Student: The target is an HTH asnC-type domain-containing protein from Pseudomonadota: MNAEKPHKQALSRRVSSTPPFTYNQAMETPLDPFDRKILEFVQRDCQVNAEVIAEAVGLSASAVQRRLRRLRAEKVITAEVAIVDPQVVGQRMQFIAGIELKDNYEALPRIRAWVQKEPEVQQLFYVTGAVDLVMVILSKSVKEYDALSARLMAEVPQVIRMTTNVVIDAMKSDLYVPVDE

The starting design is a 69-residue minibinder: MSDSKTYELTPDELEELVKKLKEIFASSENPDDIPKINIVLVRDREGKPITVEASPEVIFDIEEILKKR

This is the structural model for those sequences.
Amino acid sequence: MNAEKPHKQALSRRVSSTPPFTYNQAMETPLDPFDRKILEFVQRDCQVNAEVIAEAVGLSASAVQRRLRRLRAEKVITAEVAIVDPQVVGQRMQFIAGIELKDNYEALPRIRAWVQKEPEVQQLFYVTGAVDLVMVILSKSVKEYDALSARLMAEVPQVIRMTTNVVIDAMKSDLYVPVDE
Amino acid sequence: MSDSKTYELTPDELEELVKKLKEIFASSENPDDIPKINIVLVRDREGKPITVEASPEVIFDIEEILKKR
């Protein structure tokens, strides 16, 4: 993303000119216990009715909705998406690749950009340990994984070695974040 | 000398191997009956396509797949 940070602050004004208080130095609101409880509900079911949350936490439905809008606007809630079972949509194979790099400073921006264009790459982590990156891939087949790994090696010269484990059983794939204090 | 062995499998052969390993895992009632599964797919700059580094427990299964060539 470029250097522009859209500051949409509720303070005030939409104007033809940029609002004078578009920066958010002190505008990010700390999470309070109600926010944390709301986050517990929506991480378990993002389609939960605001009235259900409101009854559980002791707020009005409108107060819950205002908090949800703020949590989305401030990117505390970064996405709301369906989670699909990969075995139902063609029995996707899952691969976990350890990637060794040379020249990490040059390689990292290139790989970061490359993975944004590759829908088979589910996750990418810069890690401690024997490898530099860990990549999680969902592919239709070994042939498609082989093609993906070849493309990576061809397009990012700094990748010197990929060592890949094939997932035999995905025992837990949970994205929940504990929000308790 | 390591006990592991390196194989060049086609994608179809590797997929057959993975299916065998998943079947063994799924059919085992006792964790002690699951063989140690130690395969790693390797790609590096030395011009090789993906190779498989495999521990002794899976060598027989790999070599049976290769006999089908």

How does it sit on the target?

Tutor: The structures are models, and all effects on binding are estimates untested by experiment. The binder's second strand pairs with a target strand, with backbone hydrogen bonds from L41 to target T164 and from R43 to target M162. R43 also forms a salt bridge with target D146, and R45, in the next loop, hydrogen-bonds to the target's backbone. The binder's first helix runs from target V142 past M93 to I168.

Student: Is E15D with F25Y and R43F bad news for binding?

Tutor: Yes, predicted binding suffers badly. Phenylalanine cannot reproduce R43's salt bridge or its hydrogen bond to target S149. That is a plausible cause, but the design has no reliable pose, and the mutations come together.

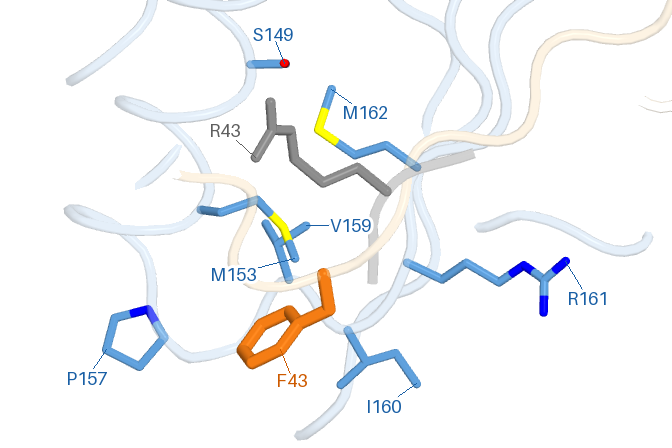
R43F overlaid on the earlier pose, with the old side chain gray, the new one orange and target residues, including S149, M153 and M162, blue. Each close-up shows one of several predicted models, with close polar atoms joined by dashes; the description keeps to bonds found in a majority of the models.

Student: Might E8T with K48R be expected to bind more poorly?

Tutor: Yes, poorer binding is expected. Neither binder position keeps a steady hold on the target before or after, so the contacts don't explain it.

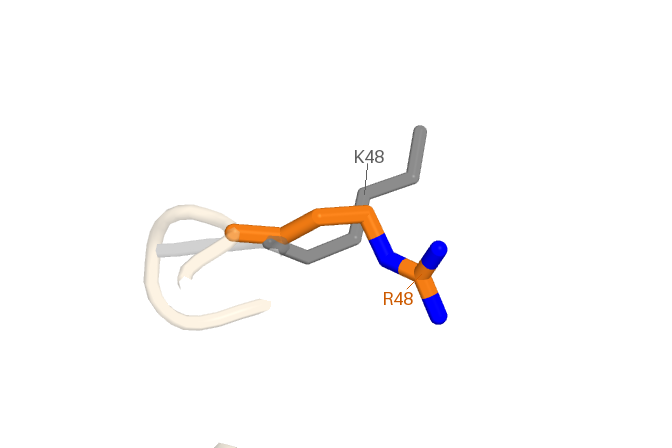
K48R, with no target residue near enough to draw.

Student: If a design with E15Y, F25L, R43Q and I50L were made, would it lose grip?

Tutor: Yes, its predicted grip would loosen greatly, and its placement is uncertain. Binder R43 and I50 both start out against target D146. Glutamine removes the positive charge there, though the other mutations may contribute.

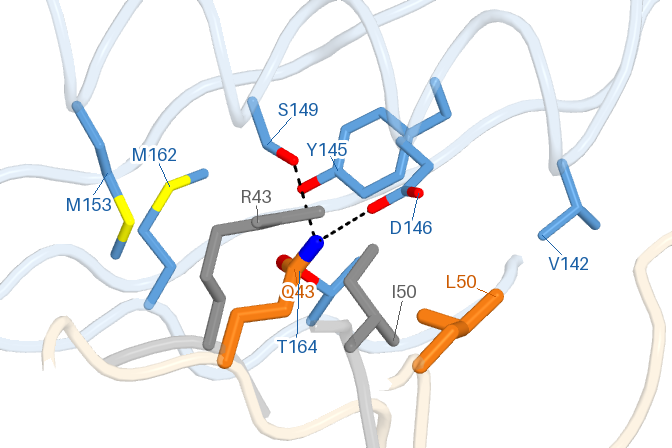
R43Q and I50L, with target Y145, D146, S149 and M153.

Student: Would K22R with F25L outcompete the best design so far?

Tutor: No, it is predicted to lose. R22 adds hydrogen bonds to the backbone of target V167 and I168, and binder L21 meets I168. But L25 keeps only target D169, where F25 also covers I168 and M171. The aromatic ring may be worth more than those gains.

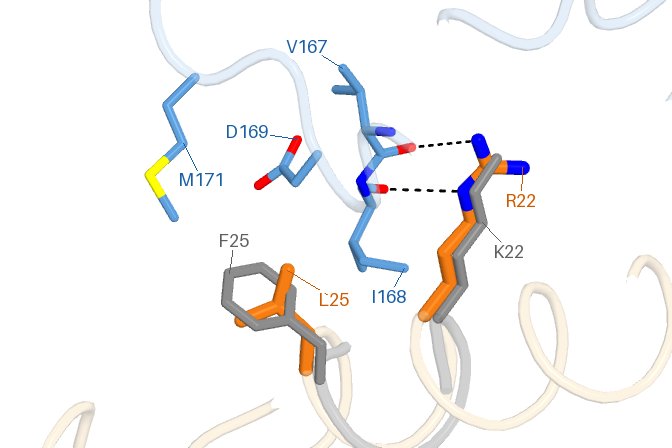
F25L and K22R, with target V167, I168, D169 and M171.

Student: Would E15K with R43P hurt the binder's grip?

Tutor: Yes, it should weaken binding severely, and no dependable pose emerges from the prediction. Proline lacks both arginine's charge and a backbone NH, so it may disturb the pairing with target M162. E15K also reverses a charge beside target S141 and V142.

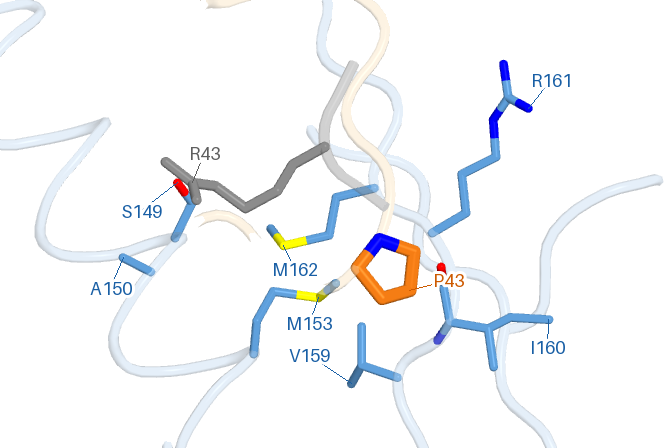
R43P overlaid on the earlier pose, with target S149, M153 and M162.

Student: Do P11I, E15K, I50V and E53D spell trouble?

Tutor: Yes, predicted binding falls sharply. Originally, binder P11 and E15 rest on target V142, and E53 pairs with target R161. A shorter aspartate might miss that partner, but without a trustworthy pose this is conjecture.

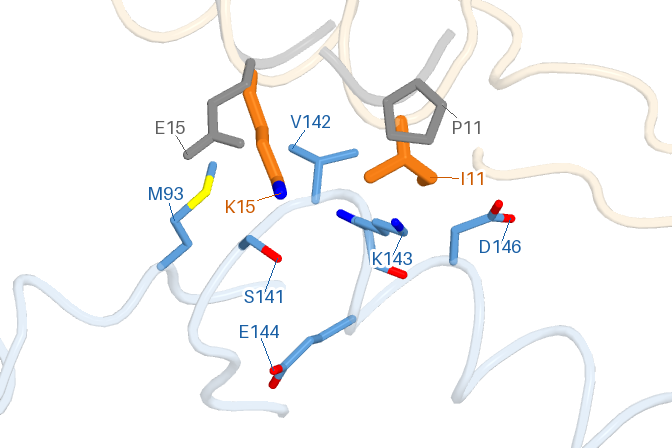
P11I and E15K overlaid on the earlier pose, with target M93, S141, V142 and K143.

Student: Should we expect poorer binding from V18F with L41F?

Tutor: Yes, much poorer binding is expected. F18 additionally reaches target I168, and F41 target Y145. Yet binder K22 loses I168, I50 loses Y145 and F25 loses target M171. The bulky rings seem to make their contacts at their neighbors' expense.

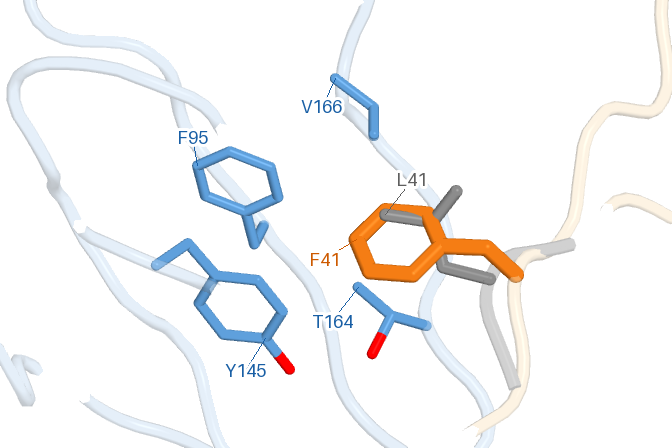
L41F, with target F95, Y145, T164 and V166.

Student: Would the binder's hold loosen with L21F, F25N, V40Q and L41E?

Tutor: Yes, its modeled hold loosens. N25 and Q40 gain hydrogen bonds to target D169 and N165, respectively. However, E41 gives up leucine's hydrophobic packing against target F95 and V166 and brings a negative charge near D146, probably a poor trade. The salt bridge from binder E53 to target R161 also disappears.

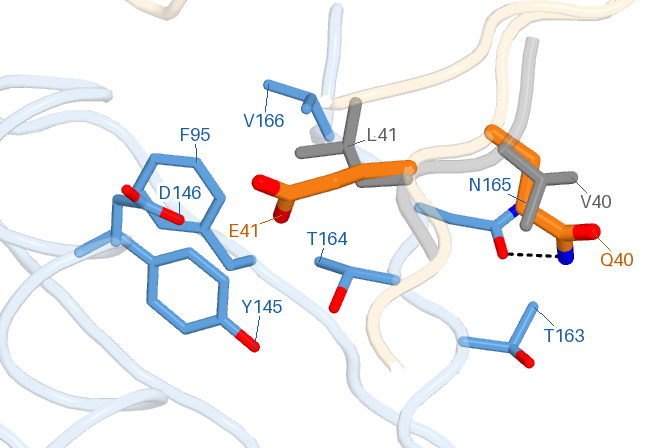
L41E and V40Q, with target F95, D146, N165 and V166.

Student: Would L14R, V42M and E53I beat the best design so far?

Tutor: No, that design is predicted to lose heavily, with no convincing placement. L14R puts a charge where leucine meets the target's hydrophobic V142, and E53I removes the partner of target R161. Either could matter.

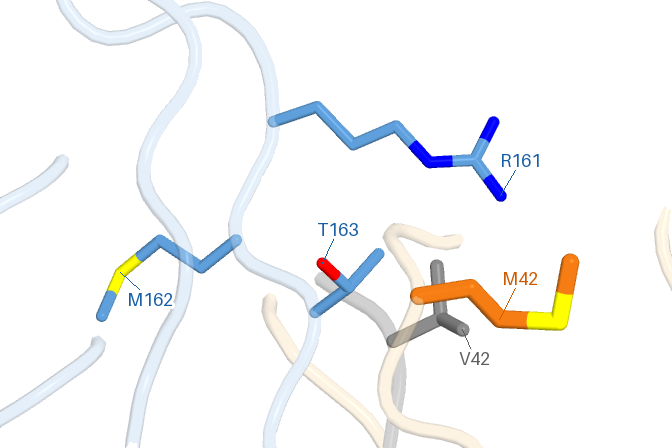
V42M overlaid on the earlier pose, with target R161, M162 and T163.

Student: Would L14Y, R45F, I50A and E53S weaken the grip?

Tutor: Yes, the predicted grip is far weaker. R45 hydrogen-bonds to the backbone of target M153, V156, P157 and V159, which a phenylalanine side chain cannot do. With the pose unresolved and other interface residues changed, R45F is only a suspect.

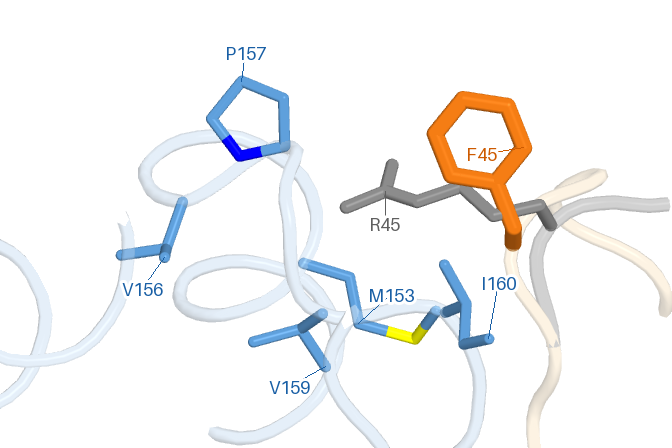
R45F, with target M153, V156, P157, V159 and I160.

Student: Is E15L with I39W and V40K bad news?

Tutor: Yes, predicted binding drops steeply. Leucine removes a polar group beside target S141, while the strand gains bulk near target N165 and charge near T163. The model is too uncertain to show what replaces the old contacts.

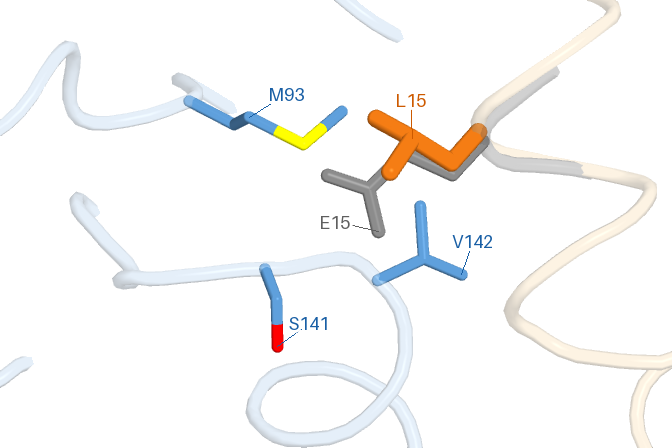
E15L, with target M93, S141 and V142.

Student: Might F25Y, L41I and D61I make a poorer binder?

Tutor: No, it is expected to bind better, and it replaces the start as the best design so far. Y25 keeps the ring's contacts and adds a hydrogen bond to target D169. I41 preserves the strand pairing and the hydrophobic contact with target F95 and V166, while position 61 stays off the interface. The new bond may help, but it isn't isolated here.

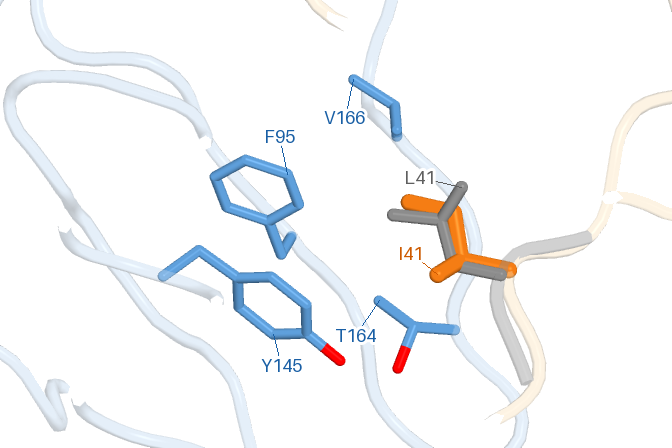
L41I, with target F95, Y145, T164 and V166.

Student: If L9F, N30S and R43H were added, would that design lose grip?

Tutor: Yes, its predicted grip would slacken. H43 hydrogen-bonds to target D146 but loses the salt bridge and no longer reaches A150 or M153. Binder I41 also loses target F95. Positions 9 and 30 make no lasting contact, so the shorter histidine is the likeliest cause.

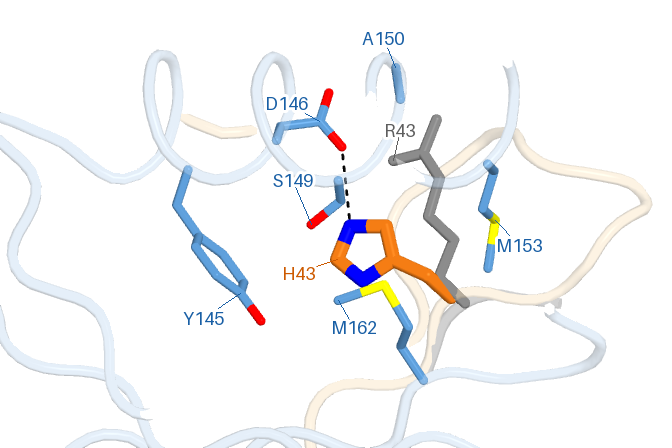
R43H, with target D146, S149, A150 and M153.

Student: Would E15Q, V42I, K48R and F60P outcompete the best design so far?

Tutor: Yes, the prediction is that they would, and all four carry forward. Q15 keeps the hydrogen bond to target V142's backbone but loses M93. I42 only grazes target M162, whereas valine lies against R161 and T163. Positions 48 and 60 have no steady partner, so the contacts leave the gain unexplained.

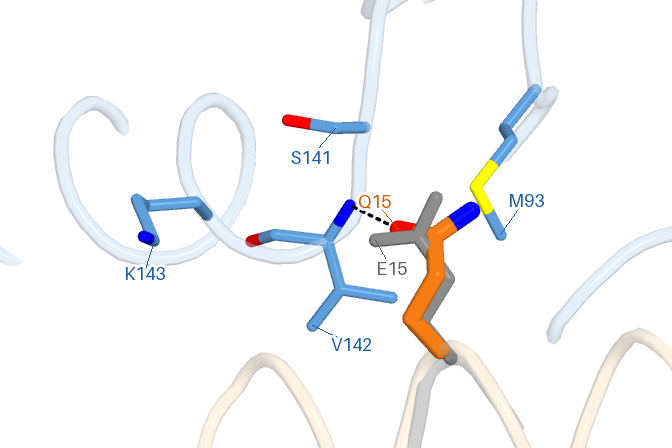
E15Q, with target M93, S141, V142 and K143.

Student: Would Y25F with I41L hurt the grip?

Tutor: Yes, it is predicted to weaken binding. F25 picks up target M171 but loses the hydrogen bond to D169, and L41 lacks the contact that I41 now makes with target Y145. Since I61 stays, this reversal supports Y25 and I41 as a pair, without separating them.

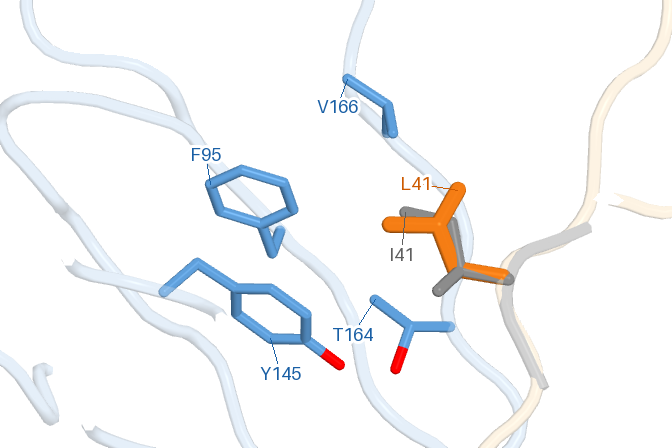
I41L, with target F95, Y145, T164 and V166.

Student: Is P35K with R43H bad for binding?

Tutor: Yes, predicted binding suffers greatly. Histidine again gives up the salt bridge to target D146 and the packing against A150 and M153, and binder R45 slips off target I160. Position 35 has no stable contact either way. The repeat points to R43H, though it doesn't explain why this loss is larger.

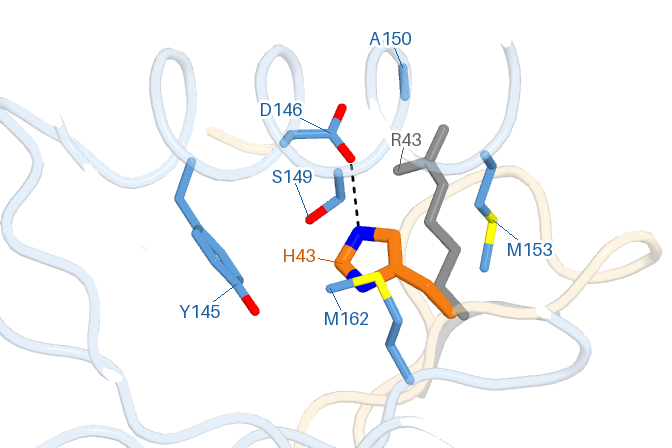
R43H, with target Y145, D146, S149 and M162.

Student: Might I41V with R43E bind less well?

Tutor: Yes, weaker binding is expected. The smaller V41 keeps target T164 but loses F95, Y145 and V166. E43 hydrogen-bonds to target Y145 and S149, yet sets a negative charge beside D146. Both positions keep their strand pairing, which suggests that side-chain size and charge matter too.

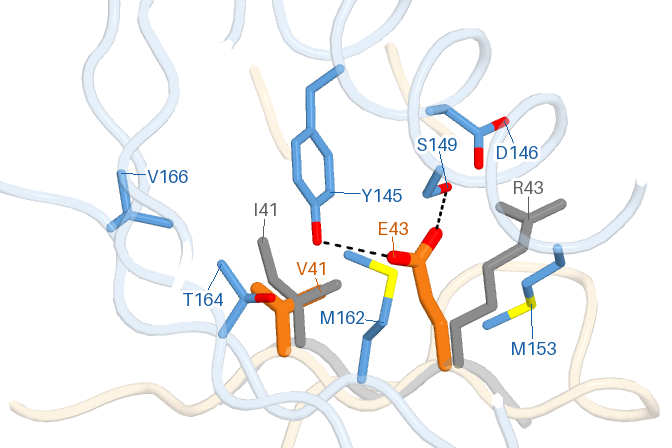
R43E and I41V, with target Y145, D146, S149, T164 and V166.

Student: If P49K and I61F were introduced, would the binder lose grip?

Tutor: No, its predicted grip would tighten, so both are kept. Neither position holds the target before or after. Elsewhere, binder D44 gains contact with target R161, and R45 gains hydrogen bonds to the backbone of target V156 and P157, while V40, I41 and R45 lose some packing. Any benefit is presumably indirect.

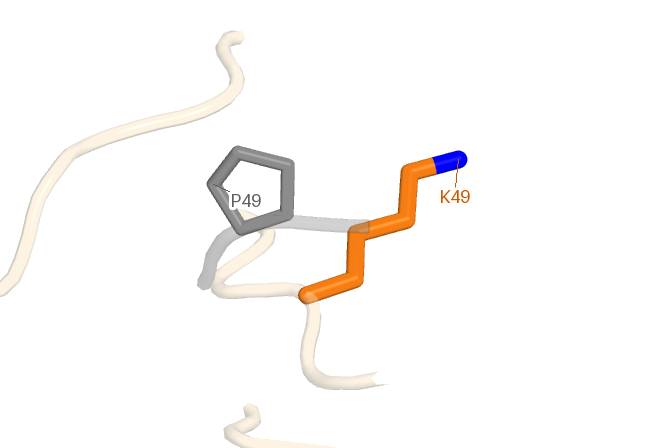
P49K, with the old binder overlaid on the new pose and no target residue near enough to draw.

Student: Which design is best overall?

Tutor: That one, which is predicted to bind far better than the start: MSDSKTYELTPDELQELVKKLKEIYASSENPDDIPKINIVIIRDREGRKITVEASPEVIPFIEEILKKR

It carries E15Q, F25Y, L41I, V42I, K48R, P49K, F60P and D61F. Its confidently modeled interface also has salt bridges from binder D12 to target K143 and from binder R48 to target D146.

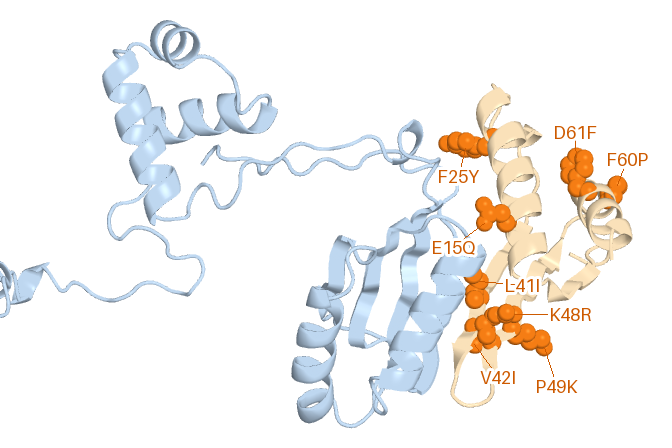
The final complex, with the target pale blue, the binder pale orange and side chains that differ from the start as orange spheres.

Student: So what does this target want from a binder?

Tutor: The predictions favor a strand paired with target M162 and T164. At binder position 41, they favor a medium-sized hydrophobic residue such as isoleucine, against target F95 and Y145. At 43 they favor arginine, with the charge for target D146 and the length to reach M153. Arginine at 45 suits the backbone around target P157, though the evidence is thinner.

Along the helix, the favored design has nonpolar P11, L14 and V18 covering target V142, M93 and V166. Glutamine at 15 bonds to V142's backbone, and tyrosine at 25 offers a ring for target I168 and a hydrogen bond for D169.

The predictions discourage replacing R43, putting acidic side chains near target D146, crowding positions 18 and 41 with rings, shrinking 41, or dropping the ring at 25. Each of these lessons is inferred from mutations made in combination.